Client: My target is bacterial 6,7-dimethyl-8-ribityllumazine synthase: MTVFEGNLQDTRDLKFAIVIARFNDLVVGKLLSACEDSLRRHGVAVGPDSHQVDYAWVPGSFEIPMVARQLALSGRYDAIVCLGAVIRGQTSHYDHVASEVAKGIQALAFQTGVPVTFGVLTTDTMQQAIERAGIKSNLGWEYGENAIEMATLTRKIRHLVAVRAVQPELPEQTPPSLLQ

My starting antibody Fv is: VH: EVQLQESGPSLVKPSQTLSLTCSVTGDSITGNEWSWIRKFPGNKLEYMGYISSYGKTTYHPSLKSRISITRDTSKNQHYLQLSSVTTEDTATYYCANPIKDYWGEGTLVTVSA VL: DIVLTQSPATLSVTPGDSVSLSCRASQSVNENLHWYQQKSHESPRLLIKYANILESGIPSRFSGSGSGTDFTLSINSVETEDFGMYFCQQSYGGSYTFGGGTKLEIK

Here is the predicted structure of the unmutated complex.
Amino acid sequence: MTVFEGNLQDTRDLKFAIVIARFNDLVVGKLLSACEDSLRRHGVAVGPDSHQVDYAWVPGSFEIPMVARQLALSGRYDAIVCLGAVIRGQTSHYDHVASEVAKGIQALAFQTGVPVTFGVLTTDTMQQAIERAGIKSNLGWEYGENAIEMATLTRKIRHLVAVRAVQPELPEQTPPSLLQ
Amino acid sequence: EVQLQESGPSLVKPSQTLSLTCSVTGDSITGNEWSWIRKFPGNKLEYMGYISSYGKTTYHPSLKSRISITRDTSKNQHYLQLSSVTTEDTATYYCANPIKDYWGEGTLVTVSA
Amino acid sequence: DIVLTQSPATLSVTPGDSVSLSCRASQSVNENLHWYQQKSHESPRLLIKYANILESGIPSRFSGSGSGTDFTLSINSVETEDFGMYFCQQSYGGSYTFGGGTKLEIK
């Protein structure tokens, strides 16, 4: 039985993109800061000189899926983190925006095979969003850890697939070197 | 205010399993990383390992065969188990989130026949 | 794992002196190096994070510098409350590790 599992240790060569919605910037800024803290804690270089983290700023959460998809298709990134907030009283189309953003993010991860962390809060009130972003929860931190774990997991799976593709003439039980 | 409190036995016999509990108040354990750190006689610190906000564990390589860090989010607690202890495991054990400067008071565990 | 070597092991000084404590990593940890103080019978206390960021509530006489493999904690005009153990810790590669510590004691 093979068990694939990510980790928070093998981070030196990982590349991340963070797609950040500018709308609701107080909440989203807290998500971003906590996400960056999480990445930095686990050895990812974060800051102006970083080669490991790229940023894409978009006006609002509705624009996130299109930009995240382009970044995923570039082949540069081991994981993408999407950060935003959609708050019910701020739009007459709340249910549509929240649903379309979530569906768009899920679809791009499936289509590209690049892990995408869904860090778009959907809440009834601004107070709930603030609480989740840092007062009662620390979701931005969780999103950074999720991105690392999924990046490392996906690399392990892709390596196994690549090893089996290189050995098409061998019996099915060829043991790749990174199987546990 | 965030408070961490270790609890568990102060004396463990060789070959047994050391089990410690960290109780956290003032913050949720699901939103943070939680660590176990021990201080040996002679003022040496060892970062034993941690559990992530999603429950993923990372352990010091020298301990990987003997250590388990787990959590119970409904009790807001996380746990350390260290199996097959020897007298070399005698230390003060801390639960912590070091980068946020959260530390328990520490609990001395003596391993003695 | 990454080995952190702290020197000196013991540093004896008179209050008012300025001192520097060294931490060397066996391989690059970029800027993912943190400094802690531990006094007798107390839990550790974070002083400096990410090589040079002073933790809130820590006196400005403490400062950190370095990157890669060579790091320094500086204390300008040591006060009597500063005596105790000082540890560096890396969070860059593999598992996290501590240095062996430097004891700062009164001469």

What is the site like?

Consultant: The structures and effects here are computational, with prediction rather than an assay deciding each verdict. H: and L: mark the antibody's heavy and light chains, each numbered sequentially; target residues have no prefix.

The site centres on helical R40, R41 and H42. Heavy-chain loops reach an acidic helix bearing E142 and E145, and both chains meet a loop running from E5 to R12. Your Fv is the parent sequence until a design improves on it.

Client: Does H:S53T leave binding intact?

Consultant: No, it is predicted to impair binding. In CDR-H2, H:S53 rests against E142 and hydrogen-bonds to E145 through both backbone and side chain. The variant cannot be placed reliably. Threonine keeps a hydroxyl, but its extra methyl may crowd this spot.

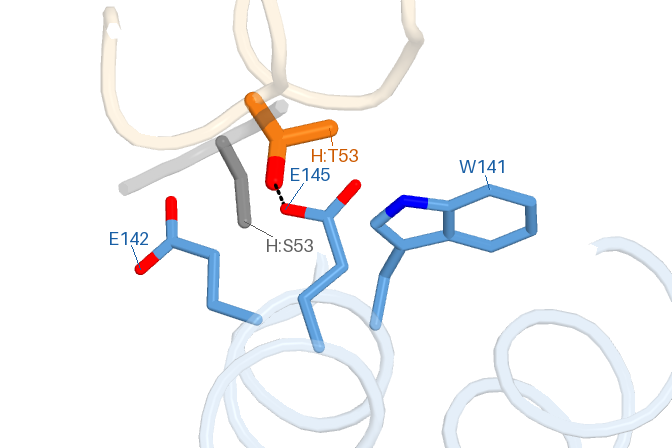
H:S53T beside W141, E142 and E145, with the old side chain gray, the new one orange and target residues blue. Only one of the repeated predictions is pictured each time, with dashes for its possible hydrogen bonds; the text counts only contacts that most of the models share.

Client: Would you expect L:S95K to help engage the target?

Consultant: No, I expect it to hinder engagement. L:S95 in CDR-L3 only grazes Q9, and the lysine's position is uncertain, so the contacts don't explain the loss.

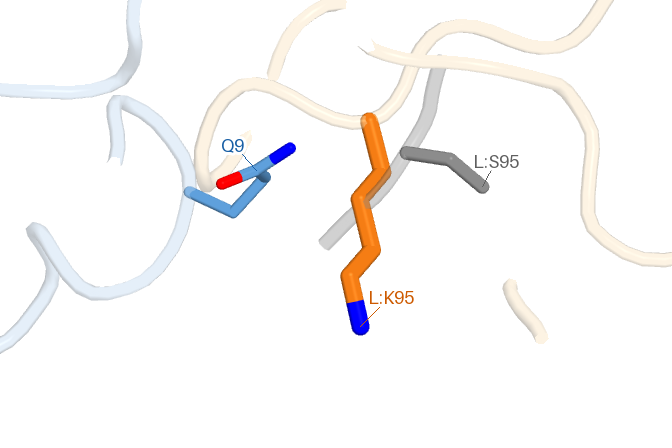
L:S95K near target Q9.

Client: Is L:Y92L expected to increase affinity?

Consultant: No, a decrease is expected. This CDR-L3 tyrosine lies against R12 and G43. No dependable pose emerges with leucine, which may cover that surface less well than a flat ring.

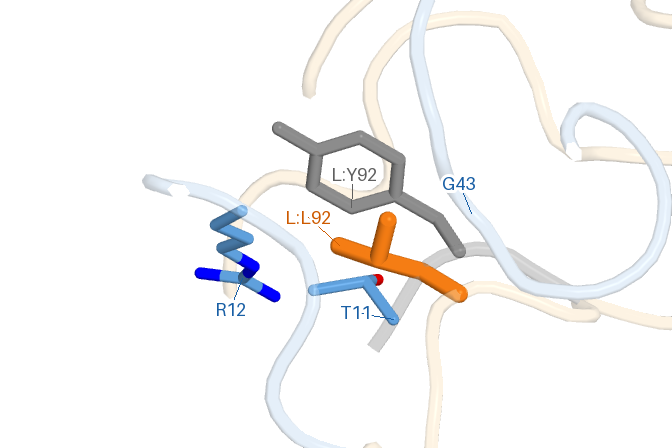
L:Y92L with target T11, R12 and G43.

Client: Rank H:S52F against the parent sequence: which binds more strongly?

Consultant: The parent sequence, by prediction. H:S52 in CDR-H2 sits just within reach of L8 and E145. A phenyl ring may not fit there, though the variant's geometry is unresolved.

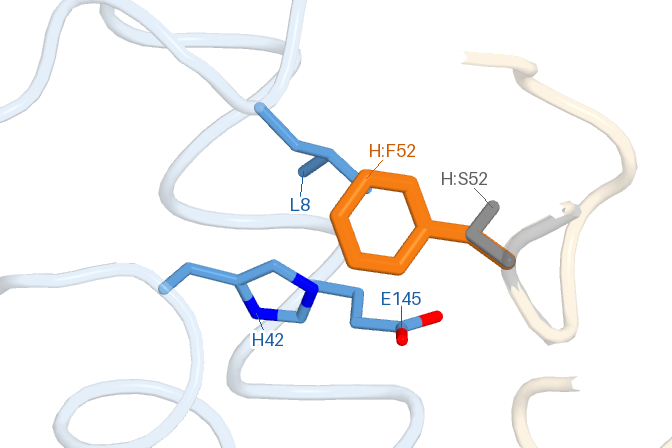
H:S52F laid onto the parent's pose, with target L8, H42 and E145.

Client: Is H:I99F something I'd regret ordering?

Consultant: Probably; predicted binding gets worse. H:I99 in CDR-H3 leans on R41, which several antibody residues surround. Phenylalanine could be too bulky for that enclosure, but there is no trustworthy pose to confirm it.

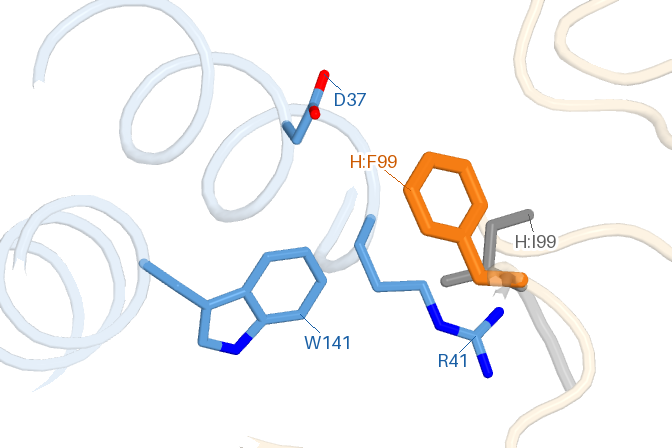
H:I99F with target D37, R41 and W141.

Client: Evaluate H:S52V/L:Y50M: better binder, worse or equivalent?

Consultant: A worse binder as modelled, with no settled pose. L:Y50 in CDR-L2 packs against R40 and hydrogen-bonds to the R41 backbone, and methionine has neither its ring nor its hydroxyl. Valine also removes a hydroxyl near E145. Either substitution could be responsible.

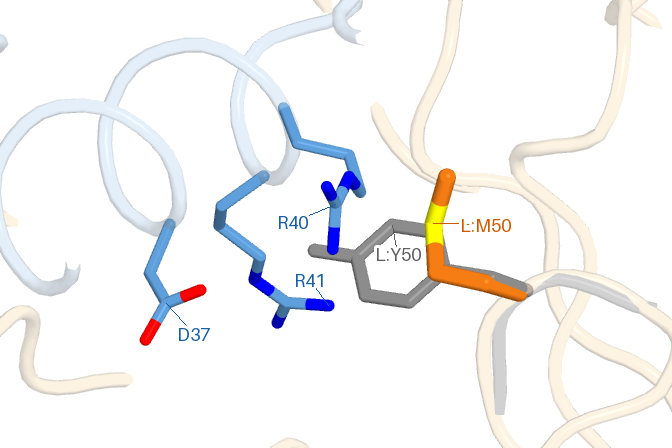
L:Y50M laid onto the parent's pose, with target D37, R40 and R41.

Client: Does H:K56G leave binding intact?

Consultant: No, computed binding suffers. This CDR-H2 lysine forms a salt bridge with E5, hydrogen-bonds to the G6 backbone and lies along E5 and N7. The new arrangement is uncertain, but glycine has neither charge nor reach, so it presumably releases that loop.

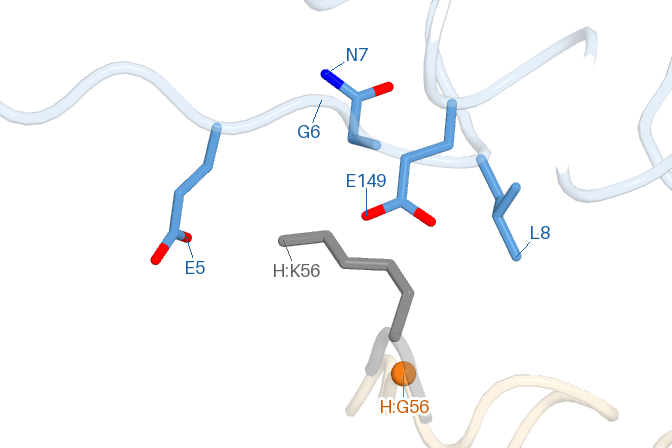
H:K56G with target E5, G6, N7 and L8.

Client: Would you expect H:E33Y to help engagement?

Consultant: No, it is expected to hinder it. H:E33 in CDR-H1 makes a salt bridge with R41 and a hydrogen bond to H42, though it sits near the like-charged E145. The variant has no clear placement; losing the salt bridge probably outweighs any relief from repulsion.

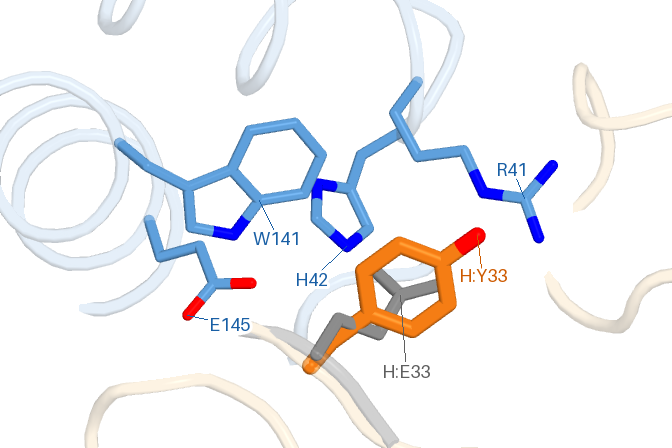
H:E33Y laid onto the parent's pose, with target R41, H42, W141 and E145.

Client: Is H:Y54T expected to increase affinity?

Consultant: Yes, an increase is expected. The CDR-H2 tyrosine rests on E142 and N146, whereas threonine hydrogen-bonds to E149. A compact polar group may suit this acidic helix better than a ring. Elsewhere, H:K56 gains packing against L8, and H:E33 loses its bond to H42. This becomes the parent sequence.

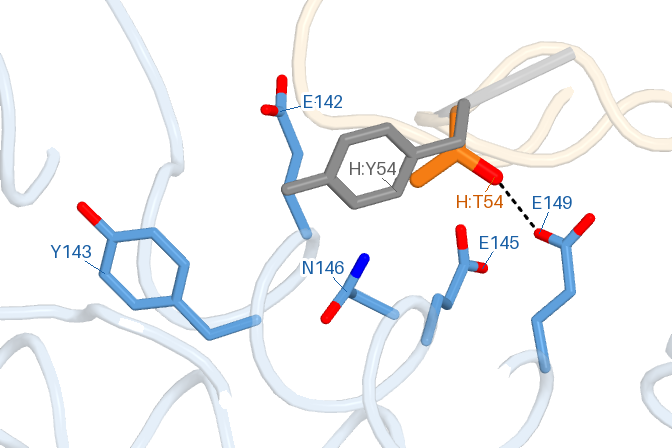
H:Y54T with target E142, E145, N146 and E149.

Client: Rank L:N30Y against that parent sequence.

Consultant: The variant is predicted to bind more strongly. The CDR-L1 asparagine has no lasting contact, while tyrosine reaches R12, plausibly because a broad ring suits arginine's long side chain. L:E31 gains a salt bridge with R12, L:Y92 a backbone hydrogen bond with D10, and L:Y50 packing against R41. In exchange, H:T58 stops packing against Q9 and L:Y96 loses its bond to the R41 backbone. L:N30Y is carried forward.

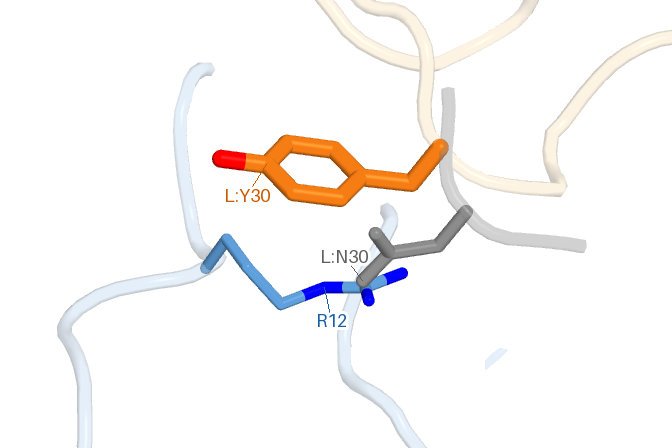
L:N30Y beside target R12.

Client: Would I regret ordering H:S53R?

Consultant: Probably; predicted binding gets far worse, with no credible pose. Arginine looks attractive beside E142 and E145, but serine already bonds to E145 at close range. Since threonine also loses here, small size seems to matter more than complementary charge.

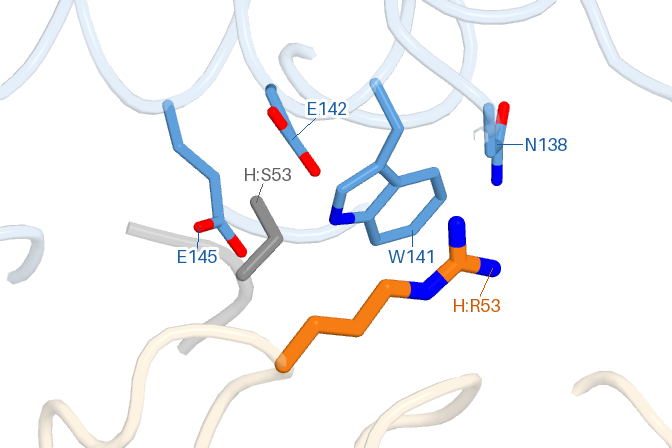
H:S53R with target N138, W141, E142 and E145.

Client: Evaluate H:S28G/H:I99L: better, worse or equivalent?

Consultant: A better binder, as computed. In CDR-H1, H:S28 brushes K136, and glycine brushes I135 instead. H:L99 touches R41 more lightly than isoleucine does. H:Y50 gains a hydrogen bond to H42, while those from H:G31 to N138 and H:Y47 to R41 disappear. These contacts don't clearly explain the gain, and neither substitution can take sole credit. Both join the parent sequence.

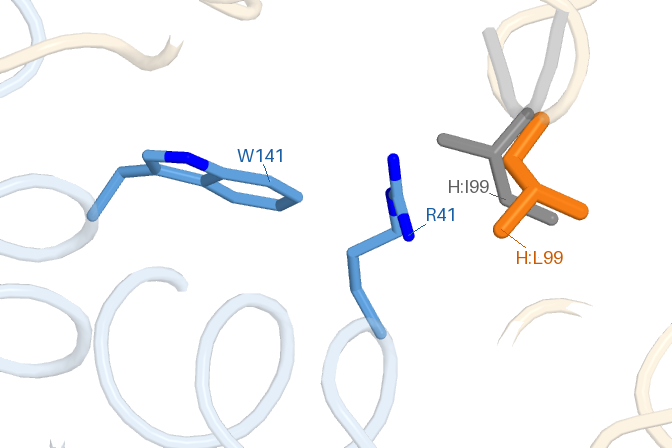
H:I99L with target R41 and W141.

Client: Does H:L99I/L:G93R leave binding intact?

Consultant: No, it impairs modelled binding. In CDR-L3, arginine forms a salt bridge with D10, where glycine only skims Q9 and D10. Isoleucine again packs against R41, H:Y47 regains its R41 bond, and H:S53 settles against E142. However, H:Y50 trades its H42 hydrogen bond for packing, H:S52 loses a bond to E145, and H:T54 loses packing against E142. Those CDR-H2 losses may outweigh the gains, but the two substitutions' effects can't be separated.

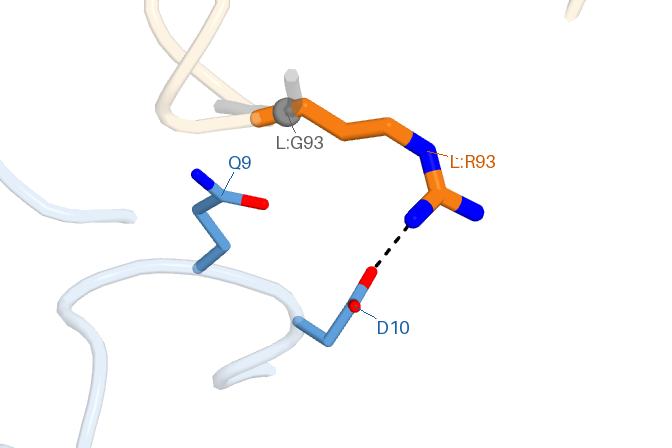
L:G93R with target Q9 and D10.

Client: Would you expect L:Y30N/L:N32Y to help engagement?

Consultant: No, I expect it to hinder engagement severely. Moving the tyrosine along CDR-L1 takes the ring off R12 and replaces L:N32, which hydrogen-bonds to the backbone of R40 and R41. Asparagine is already the poorer choice at L:30; without a reliable structure or a separate test, the cost of L:N32Y is unclear.

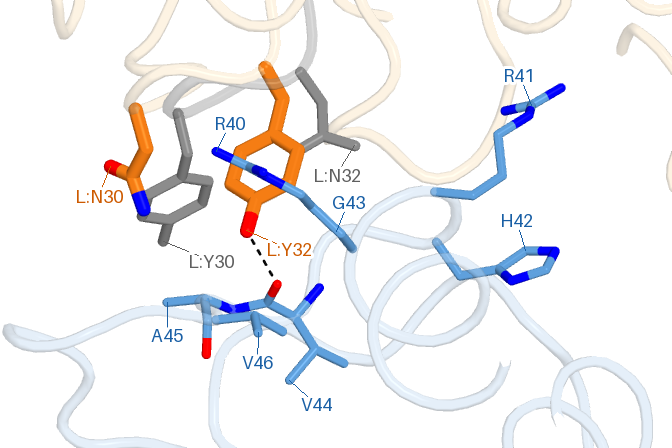
L:Y30N/L:N32Y with target R40, R41, H42 and G43.

Client: Is H:Y50K/L:E31G expected to increase affinity?

Consultant: No, a large decrease is expected. It removes both the CDR-H2 tyrosine that bonds to H42 and the CDR-L1 glutamate paired with R12. Lysine might also be repelled by R41. The pose is undetermined, and neither substitution can be blamed alone.

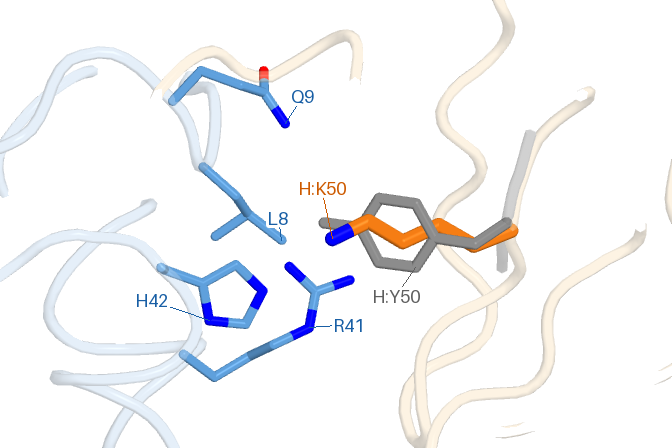
H:Y50K laid onto the parent's pose, with target L8, Q9, R41 and H42.

Client: Which design is best overall?

Consultant: H:S28G/H:Y54T/H:I99L/L:N30Y, predicted to bind far better than the start: VH: EVQLQESGPSLVKPSQTLSLTCSVTGDGITGNEWSWIRKFPGNKLEYMGYISSTGKTTYHPSLKSRISITRDTSKNQHYLQLSSVTTEDTATYYCANPLKDYWGEGTLVTVSA VL: DIVLTQSPATLSVTPGDSVSLSCRASQSVYENLHWYQQKSHESPRLLIKYANILESGIPSRFSGSGSGTDFTLSINSVETEDFGMYFCQQSYGGSYTFGGGTKLEIK

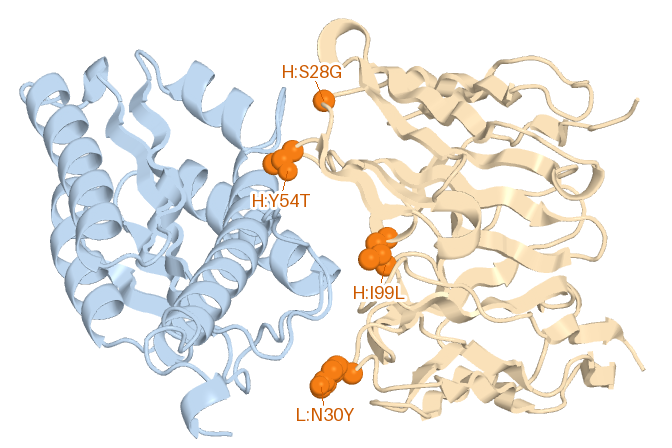
The final complex, with the target pale blue, the binder pale orange and side chains that differ from the start as orange spheres.

Client: What does this target want from a binder?

Consultant: The predictions favor surrounding R41 with an acid at H:33 and tyrosines at L:50 and L:96, while polar L:N32 and L:S91 bond to its backbone and H:Y50 bonds to neighbouring H42. Around R12, they favor aromatic rings at L:30 and L:92 with an acid at L:31. Along the acidic helix, they prefer small hydroxyl-bearing residues at H:52, H:53 and H:54, all bonding to E145 in the final model, with lysine at H:56 reaching across to E5. H:G28 and H:L99 are supported only as a pair.

They argue against bulk at H:52 or H:53, phenylalanine at H:99, lysine at L:95, and giving up existing salt bridges. Adding a positive charge near the target's acids is no guarantee of better predicted binding.